Q: The target is a bacterial IS200/IS605 family transposase: MNYHLVLVTKYRHKCINNNLSSSLYQIILNICSLWKVTLNQFNHDKDHIHLLLEFTPNIGPDKFINNLKTVSFRLLRKKYSTYLYKYYWKPYFWSRSYCLISTGGASIDIIKKYIQNQNK

The starting binder is a nanobody: QVQLQESGGGLVQPGGSLRLSCAASGFTLDNFFMSWVRQAPGEGREWVSDILPVTSATFYADSVKGRFTIARDNVKNTLYLLMDSLKSDDTAVYYCARFGVSPDSDPDDFEHWGQGTQVTVSS

This is the structural model for those sequences.
Amino acid sequence: MNYHLVLVTKYRHKCINNNLSSSLYQIILNICSLWKVTLNQFNHDKDHIHLLLEFTPNIGPDKFINNLKTVSFRLLRKKYSTYLYKYYWKPYFWSRSYCLISTGGASIDIIKKYIQNQNK
Amino acid sequence: QVQLQESGGGLVQPGGSLRLSCAASGFTLDNFFMSWVRQAPGEGREWVSDILPVTSATFYADSVKGRFTIARDNVKNTLYLLMDSLKSDDTAVYYCARFGVSPDSDPDDFEHWGQGTQVTVSS
């Protein structure tokens, strides 16, 4: 079953440039493979990423998402420390919330509203 | 019992080459994000290179790109850093580090470090 996952940067900082996005893609692809989660699509904007994922029945989505956020945050902060300190002087990157919703129906509209409603 | 043991450091002339090794035990290298990190005297730790567990994609700090190569031997469970065209600025203790958790591991085990190997580049 396919799901949309949206992760938004803490405070909506527009810190996801093309270099950081390329690193995120590789990190996320490797985490997905280790968890046996299929990454069907990866897209980014300056303040969020949007993933199309396929879970197996034995995957706890919350546990996977927490691992993905933790691993990606720590690796990005290590690699891009000088760049990211311009946006976050505390150890932040991702907002605490996320949007996970099954594909189809009005899911794209729900995602757009979620992104619009996140604190800036 | 996660252990990382670096070796292969030494004294080398500018322009020379070294190969660092990191023998891993207690886990398999291809399940974790592996890094080389270095620390010069009186300075903070500087990230050098990564190799990713599944795709084996590699990343390098700008200061070493084109001169250093990270490699992984899954049969020997050993990580390597091949260093060419060494400069005095490369003088540091080099650490092998493991980052990340698997689905089956404890989140508190996110990172492990070796004890390091000294690399000294001087004329």
């Amino acid at each position: 079953m396919n799901y949309h996952l949206v992760l938004v940067t803490k405070y909506r900082h527009k810190c996801i440039n093309n270099n950081l996005s390329s690193s995120l893609y590789q990190i996320i692809l490797n985490i997905c493979s280790l968890w046996k989660v299929t990454l069907n699509q990866f897209n980014h904007d300056k303040d969020h990423i949007h993933l199309l994922l396929e879970f197996t029945p034995n995957i706890g989505p919350d546990k996977f998402i927490n691992n993905l956020k933790t691993v990606s945050f720590r690796l990005l902060r290590k690699k891009y420390s000088t760049y990211l300190y311009k946006y976050y002087w505390k150890p932040y990157f991702w907002s605490r919330s996320y949007c996970l919703i099954s594909t189809g129906g009005a899911s794209i509209d729900i995602i757009k509203k979620y992104i619009q409603n996140q604190n800036k | 019992q996660v252990q990382l043991q670096e070796s292969g450091g030494g004294l080398v002339q500018p322009g020379g080459s070294l190969r660092l090794s990191c023998a891993a035990s207690g886990f398999t290298l291809d399940n974790f994000f592996m890094s080389w990190v270095r620390q010069a005297p009186g300075e903070g730790r500087e990230w050098v290179s990564d190799i990713l567990p599944v795709t084996s994609a590699t990343f390098y700090a700008d200061s070493v790109k084109g001169r250093f190569t990270i490699a992984r031997d899954n049969v020997k469970n050993t990580l390597y850093l091949l260093m060419d065209s060494l400069k005095s600025d490369d003088t540091a203790v080099y650490y092998c580090a493991r980052f990340g958790v698997s689905p089956d591991s404890d989140p508190d085990d996110f990172e492990h470090w070796g004890q390091g190997t000294q690399v000294t580049v001087s004329s």

How does it sit?

A: It lies against the target's helices. Numbering sequentially along each chain, CDR2 residues L52 to T55 gather around target N30, while D50 forms salt bridges with target K78 and K79. F33 in CDR1 and F99 and F110 in CDR3 cover the patch around target V71 and L75. All structures and binding outcomes here come from computation, not experiment.

Q: The first step swaps binder N31→I, L52→Q and F110→M. What happens?

A: It scores far below the start, with no reliable pose. L52 had rested on target Q26 and N30, and F110 on target V71 and R74, while N31 only grazed target L34. Disturbed packing is plausible, but no single swap can be blamed.

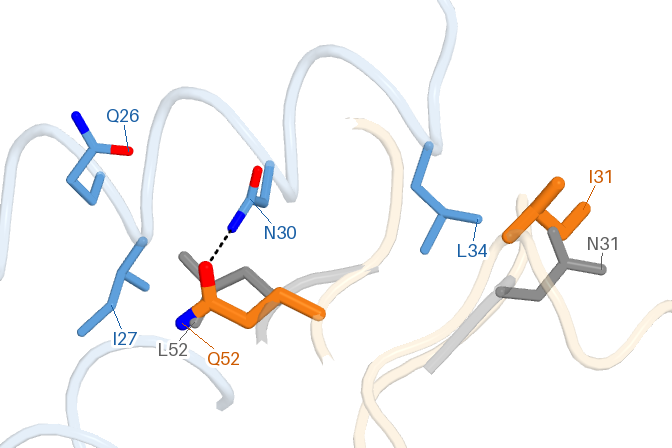
L52→Q and N31→I near target Q26, N30 and L34, with old side chains gray, new ones orange and target residues blue. These views use one predicted model apiece and draw its polar contacts as dashes; some don't hold up in repeat predictions, and the text doesn't count them.

Q: What about D50→E, F59→N and V101→I?

A: They are predicted to be very damaging, and no convincing complex emerges. Longer glutamate might misplace the salt bridges, and asparagine removes the ring lying against target Q26. V101, in CDR3, had little contact to lose.

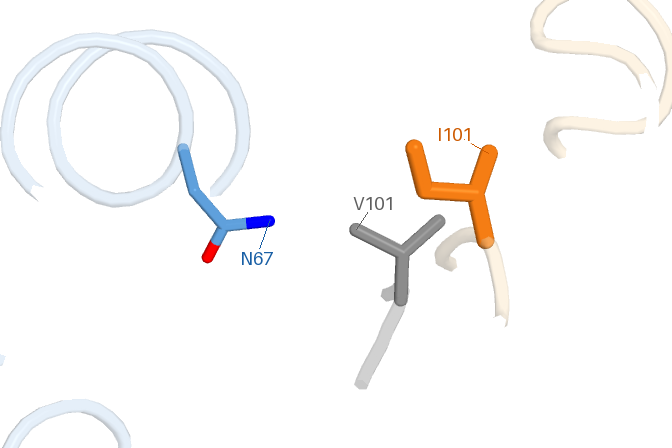
V101→I overlaid on the parent pose, near target N67.

Q: And F32→Y with F99→Y?

A: The pair scores above the start and becomes the parent sequence, on which further swaps are made. Position 32 has no stable target contact either way, and Y99 keeps the packing against target L75 and K78. Binder P103 loses a backbone hydrogen bond to target K63, so the contacts don't explain the gain.

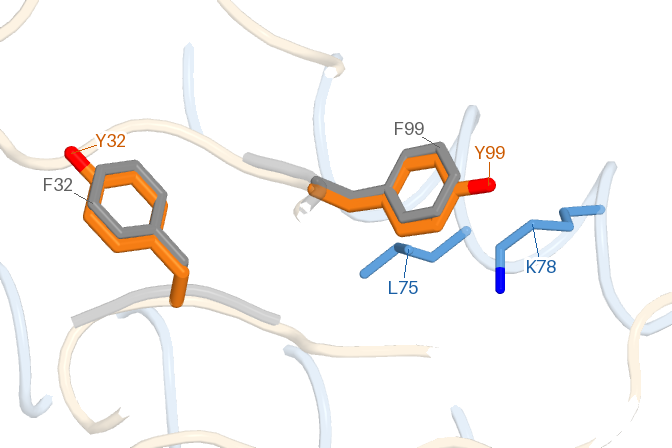
F99→Y and F32→Y, with target L75 and K78.

Q: What does G100→D do in CDR3?

A: It is expected to enhance affinity and is carried forward. Glycine brushed target V71, whereas aspartate has no lasting partner. Binder F59 gains target S22 and S23, while F33 leaves target I27, N30 and I31. Replacing flexible glycine may act indirectly, through loop shape.

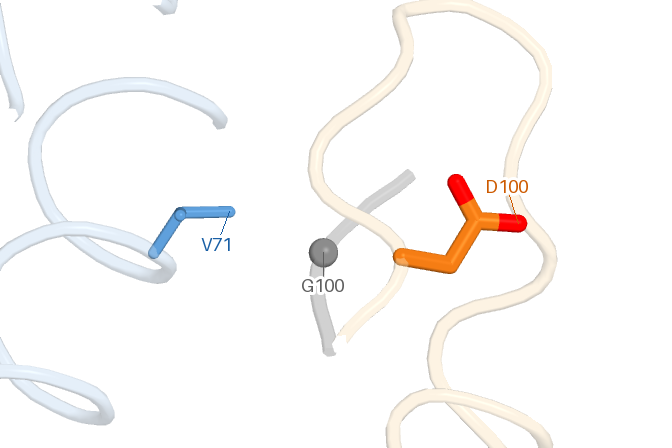
G100→D beside target V71.

Q: How do Y32→H, Y99→L and S102→G fare?

A: They score below the parent sequence. Y99's packing against target L75 and K78 gives way to glancing leucine contacts, and binder D50 loses its salt bridge to target K79. Positions 32 and 102 make little or no contact either way, so the missing ring is a reasonable suspect.

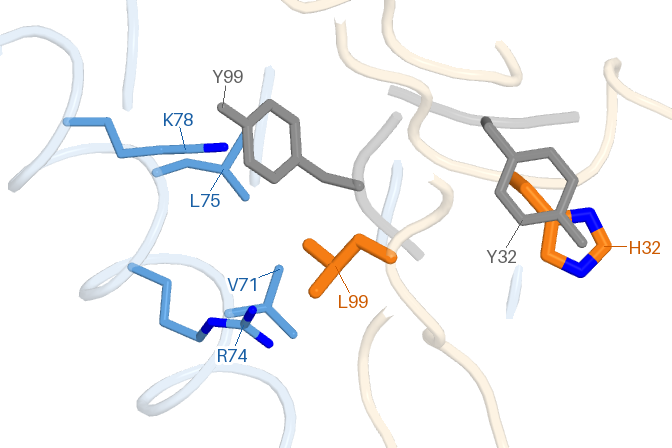
Y99→L and Y32→H, with target V71, R74, L75 and K78.

Q: And L52→V, F59→H and V101→P?

A: This step is far inferior by the score and yields no trustworthy pose. It shrinks two CDR2 side chains that lay along target S22, S23, Q26 and N30. Proline may also distort CDR3 where V101 met target V71.

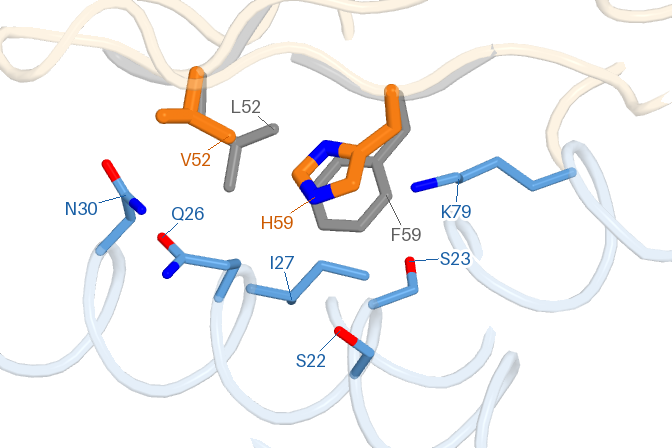
F59→H and L52→V overlaid on the parent pose, near target S23, Q26 and N30.

Q: What about F33→I, S102→G and F110→R?

A: Together they are predicted to be advantageous, and all enter the parent sequence. I33 still meets target L75, and G102 skims target W35. Position 110 trades packing against target R74 and L75 for a hydrogen bond to target N67. The pose shifts, bringing binder L52 onto target I27 and P53 onto target L34, although D50 loses its salt bridge to target K79. The credit belongs to the set.

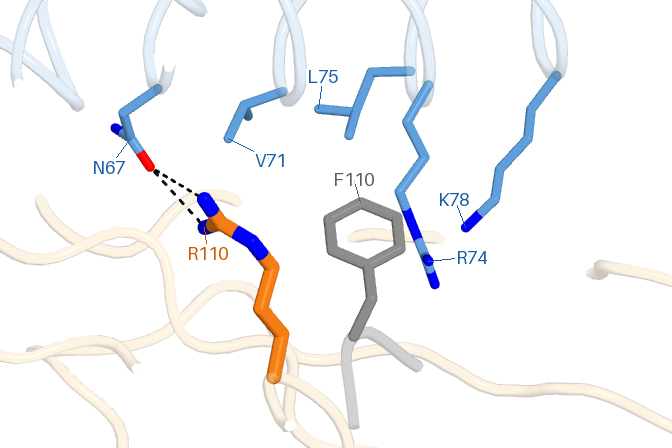
F110→R among target N67, V71, R74 and L75.

Q: What follows from V54→Q and T55→Q in CDR2?

A: They are expected to reduce affinity sharply, with no dependable pose. V54 had nestled against target N30, S33 and L34, while T55 hydrogen-bonded to target Q26 and N30. Glutamines may be too long for this close fit.

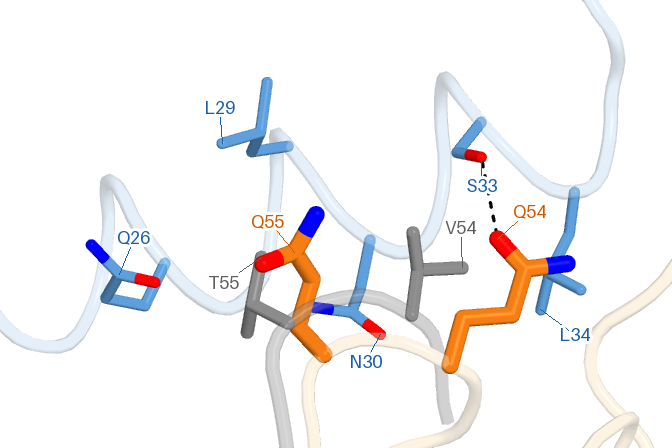
V54→Q and T55→Q near target Q26, N30, S33 and L34.

Q: And V54→T, G102→S and R110→D?

A: They score far below the parent sequence, and the binder cannot be placed reliably. Threonine adds polarity beside target L34, and serine returns to a position with little contact. Aspartate reverses the charge at 110 and may be too short to reach target N67.

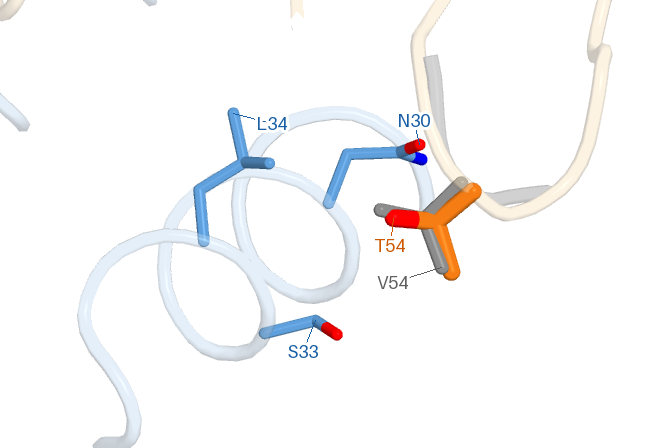
V54→T overlaid on the parent pose, near target N30, S33 and L34.

Q: How about N31→S, Y99→F and R110→F?

A: The combination is predicted to be very damaging. S31 has no steady partner, and the ring at 99 moves from target V71 and R74 to L75 and K78. F110 leans on target R74, while the hydrogen bonds from binder R110 and V101 to target N67 both disappear, which may be the cost.

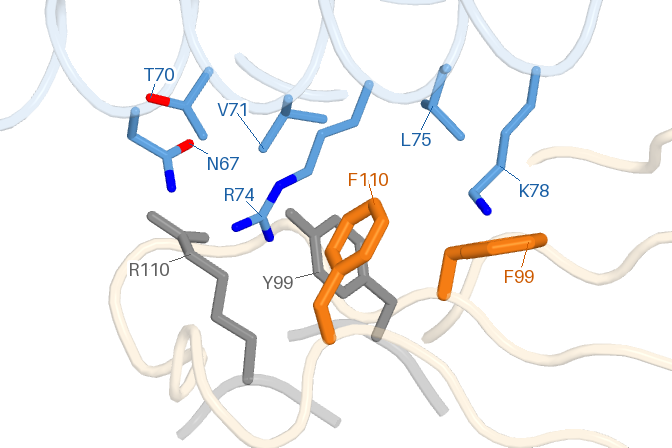
Y99→F and R110→F near target N67, R74, L75 and K78.

Q: And N31→S alone?

A: It is predicted to be tolerated, scoring about level, and the parent sequence keeps N31. Either residue only grazes target L34. That points to the swaps at 99 and 110 in the previous step.

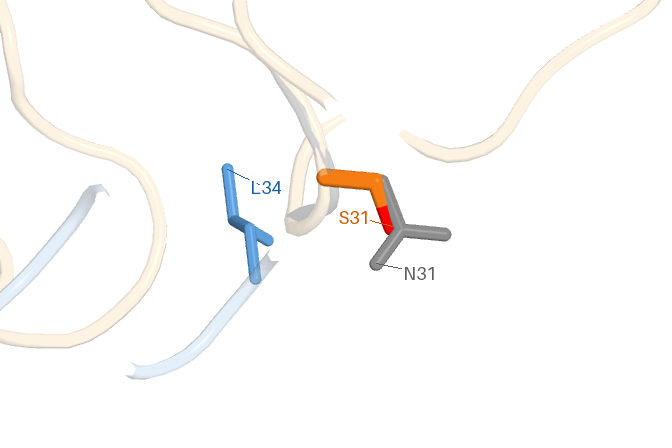
N31→S beside target L34.

Q: What does V101→R do?

A: It is expected to reduce affinity greatly, leaving no credible pose. V101 packs against target V71 while its backbone hydrogen-bonds to target W35 and N67. A long, charged side chain probably cannot fit without displacing that backbone.

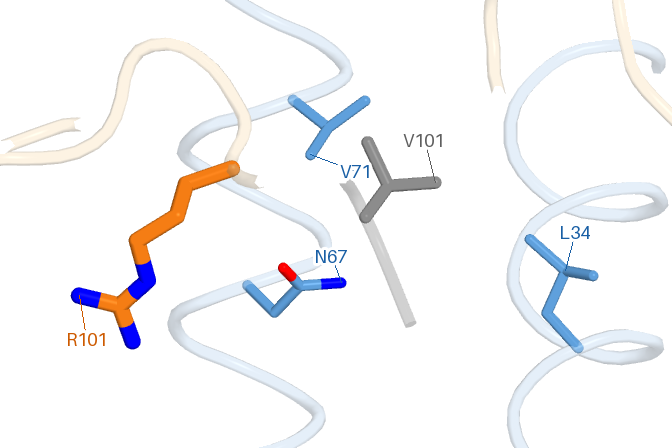
V101→R overlaid on the parent pose, near target L34, N67 and V71.

Q: What about N31→P, P53→L and Y99→W?

A: They are far inferior by the score. P31 now packs against target L34, and W99 adds target L75. However, L53 gives up proline's fit against target N30 and L34, T55 loses its backbone bond to target N30, and I33 leaves target L75. The new packing apparently cannot compensate.

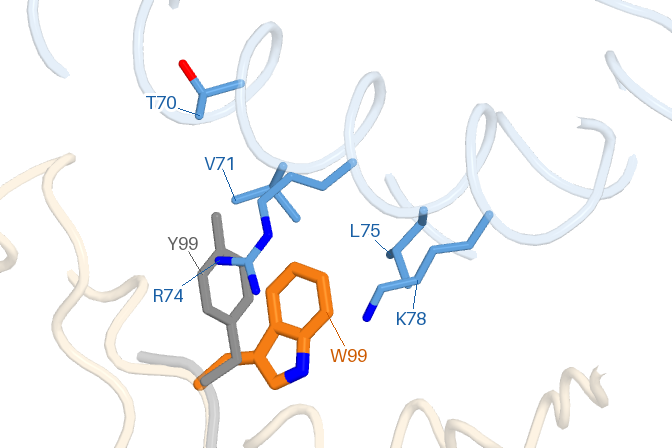
Y99→W among target V71, R74 and L75.

Q: And I33→F, L52→F and R110→Y?

A: This step scores far below the parent sequence. F33 adds target N30 and I31, F52 keeps leucine's partners, and Y110 hydrogen-bonds to target R74 instead of N67. Binder F59 slips off target S23 and I27, suggesting that the rings alter how the nanobody sits.

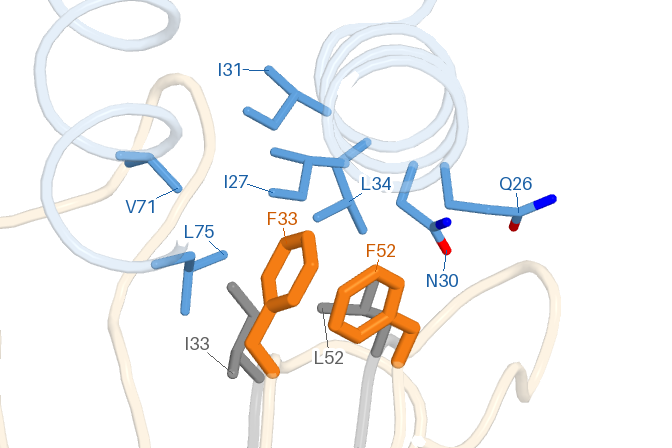
L52→F and I33→F near target Q26, I27, N30 and L75.

Q: What happens with V54→T by itself?

A: It scores about the same, and V54 stays. Similar in shape to valine, threonine keeps the backbone bond to target N30 and exchanges packing against target L34 for a hydrogen bond to target S33. Its earlier poor showing therefore probably involves the accompanying swaps.

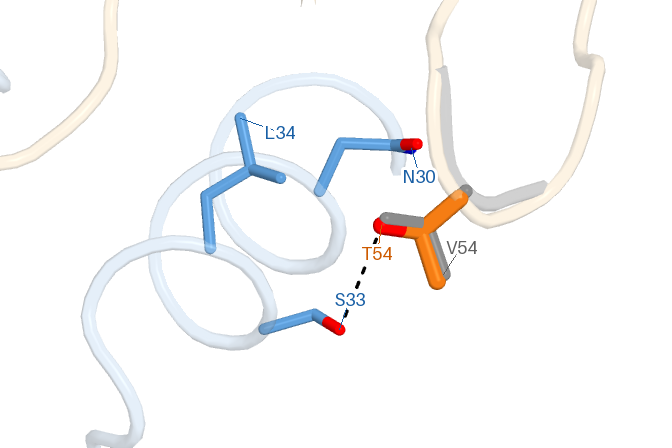
V54→T beside target N30, S33 and L34.

Q: How do N31→K, I33→F and R110→F fare?

A: They are predicted to be strongly damaging. K31 only skims target L34, F33 adds target I27 and N30, and F110 trades target N67 for R74 and L75. Binder L52 leaves target I27 and P53 leaves target L34, as though the earlier pose shift were reversed.

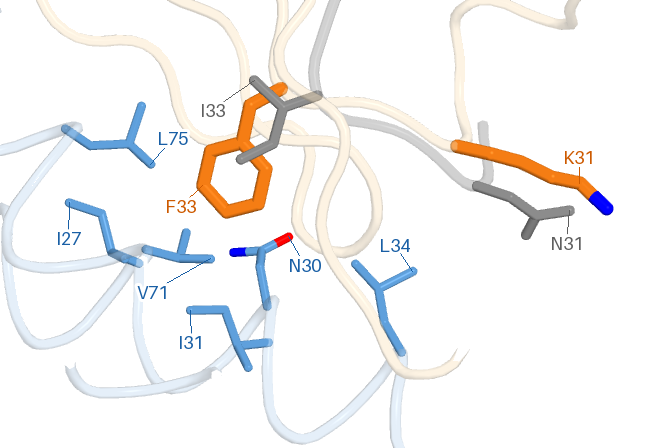
I33→F and N31→K near target I27, N30, L34 and L75.

Q: And R110→Y alone?

A: It scores far below the parent sequence, without a reliable pose. This isolates position 110: arginine's reach to target N67, and perhaps its charge, seems to supply something that a rigid ring cannot.

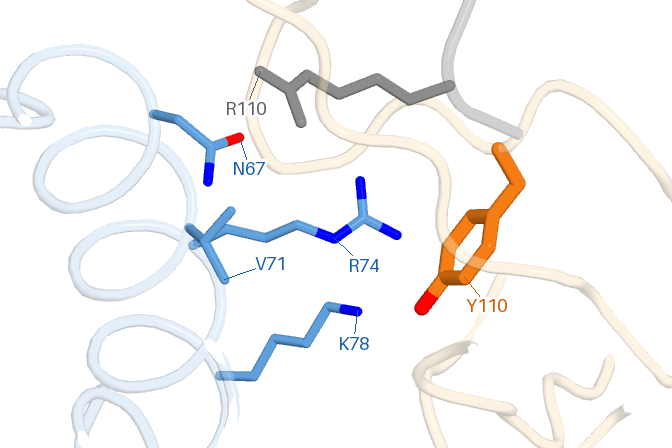
R110→Y overlaid on the parent pose, near target N67, V71 and R74.

Q: Which design comes out best?

A: The one carrying F32→Y, F33→I, F99→Y, G100→D, S102→G and F110→R scores far above the start, with a confidently predicted interface: QVQLQESGGGLVQPGGSLRLSCAASGFTLDNYIMSWVRQAPGEGREWVSDILPVTSATFYADSVKGRFTIARDNVKNTLYLLMDSLKSDDTAVYYCARYDVGPDSDPDDREHWGQGTQVTVSS

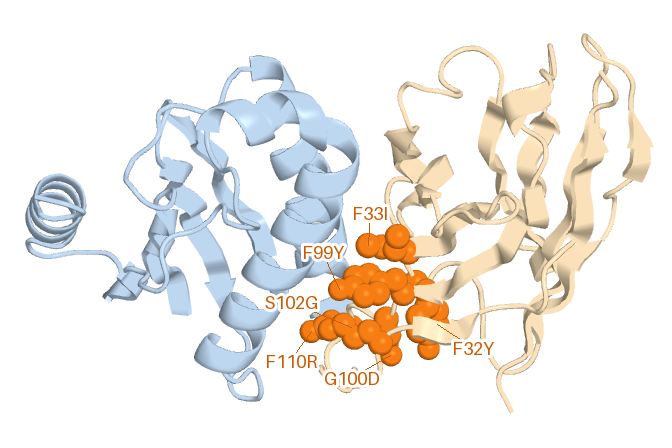
The final complex, target pale blue and binder pale orange, with side chains changed from the start as orange spheres.

Q: What does this target want from a binder?

A: The predictions favor a compact CDR2 around target N30: L52 and P53 for packing, valine or threonine at 54, and T55 for hydrogen bonds. I33 and F59 give target L75 hydrophobic partners, and framework W47 lies against target K78 and K79. In CDR3 they favor tyrosine at 99, aspartate over glycine at 100, a small hydrophobic V101 against target V71, and arginine at 110 reaching target N67, with E111 pairing with target R74.

They argue against arginine at 101, tyrosine at 110 and, from combined swaps only, longer side chains at 53 to 55. Extra aromatic contacts are not predicted to pay when the hydrogen bonds to target N30 or N67 are lost along the way.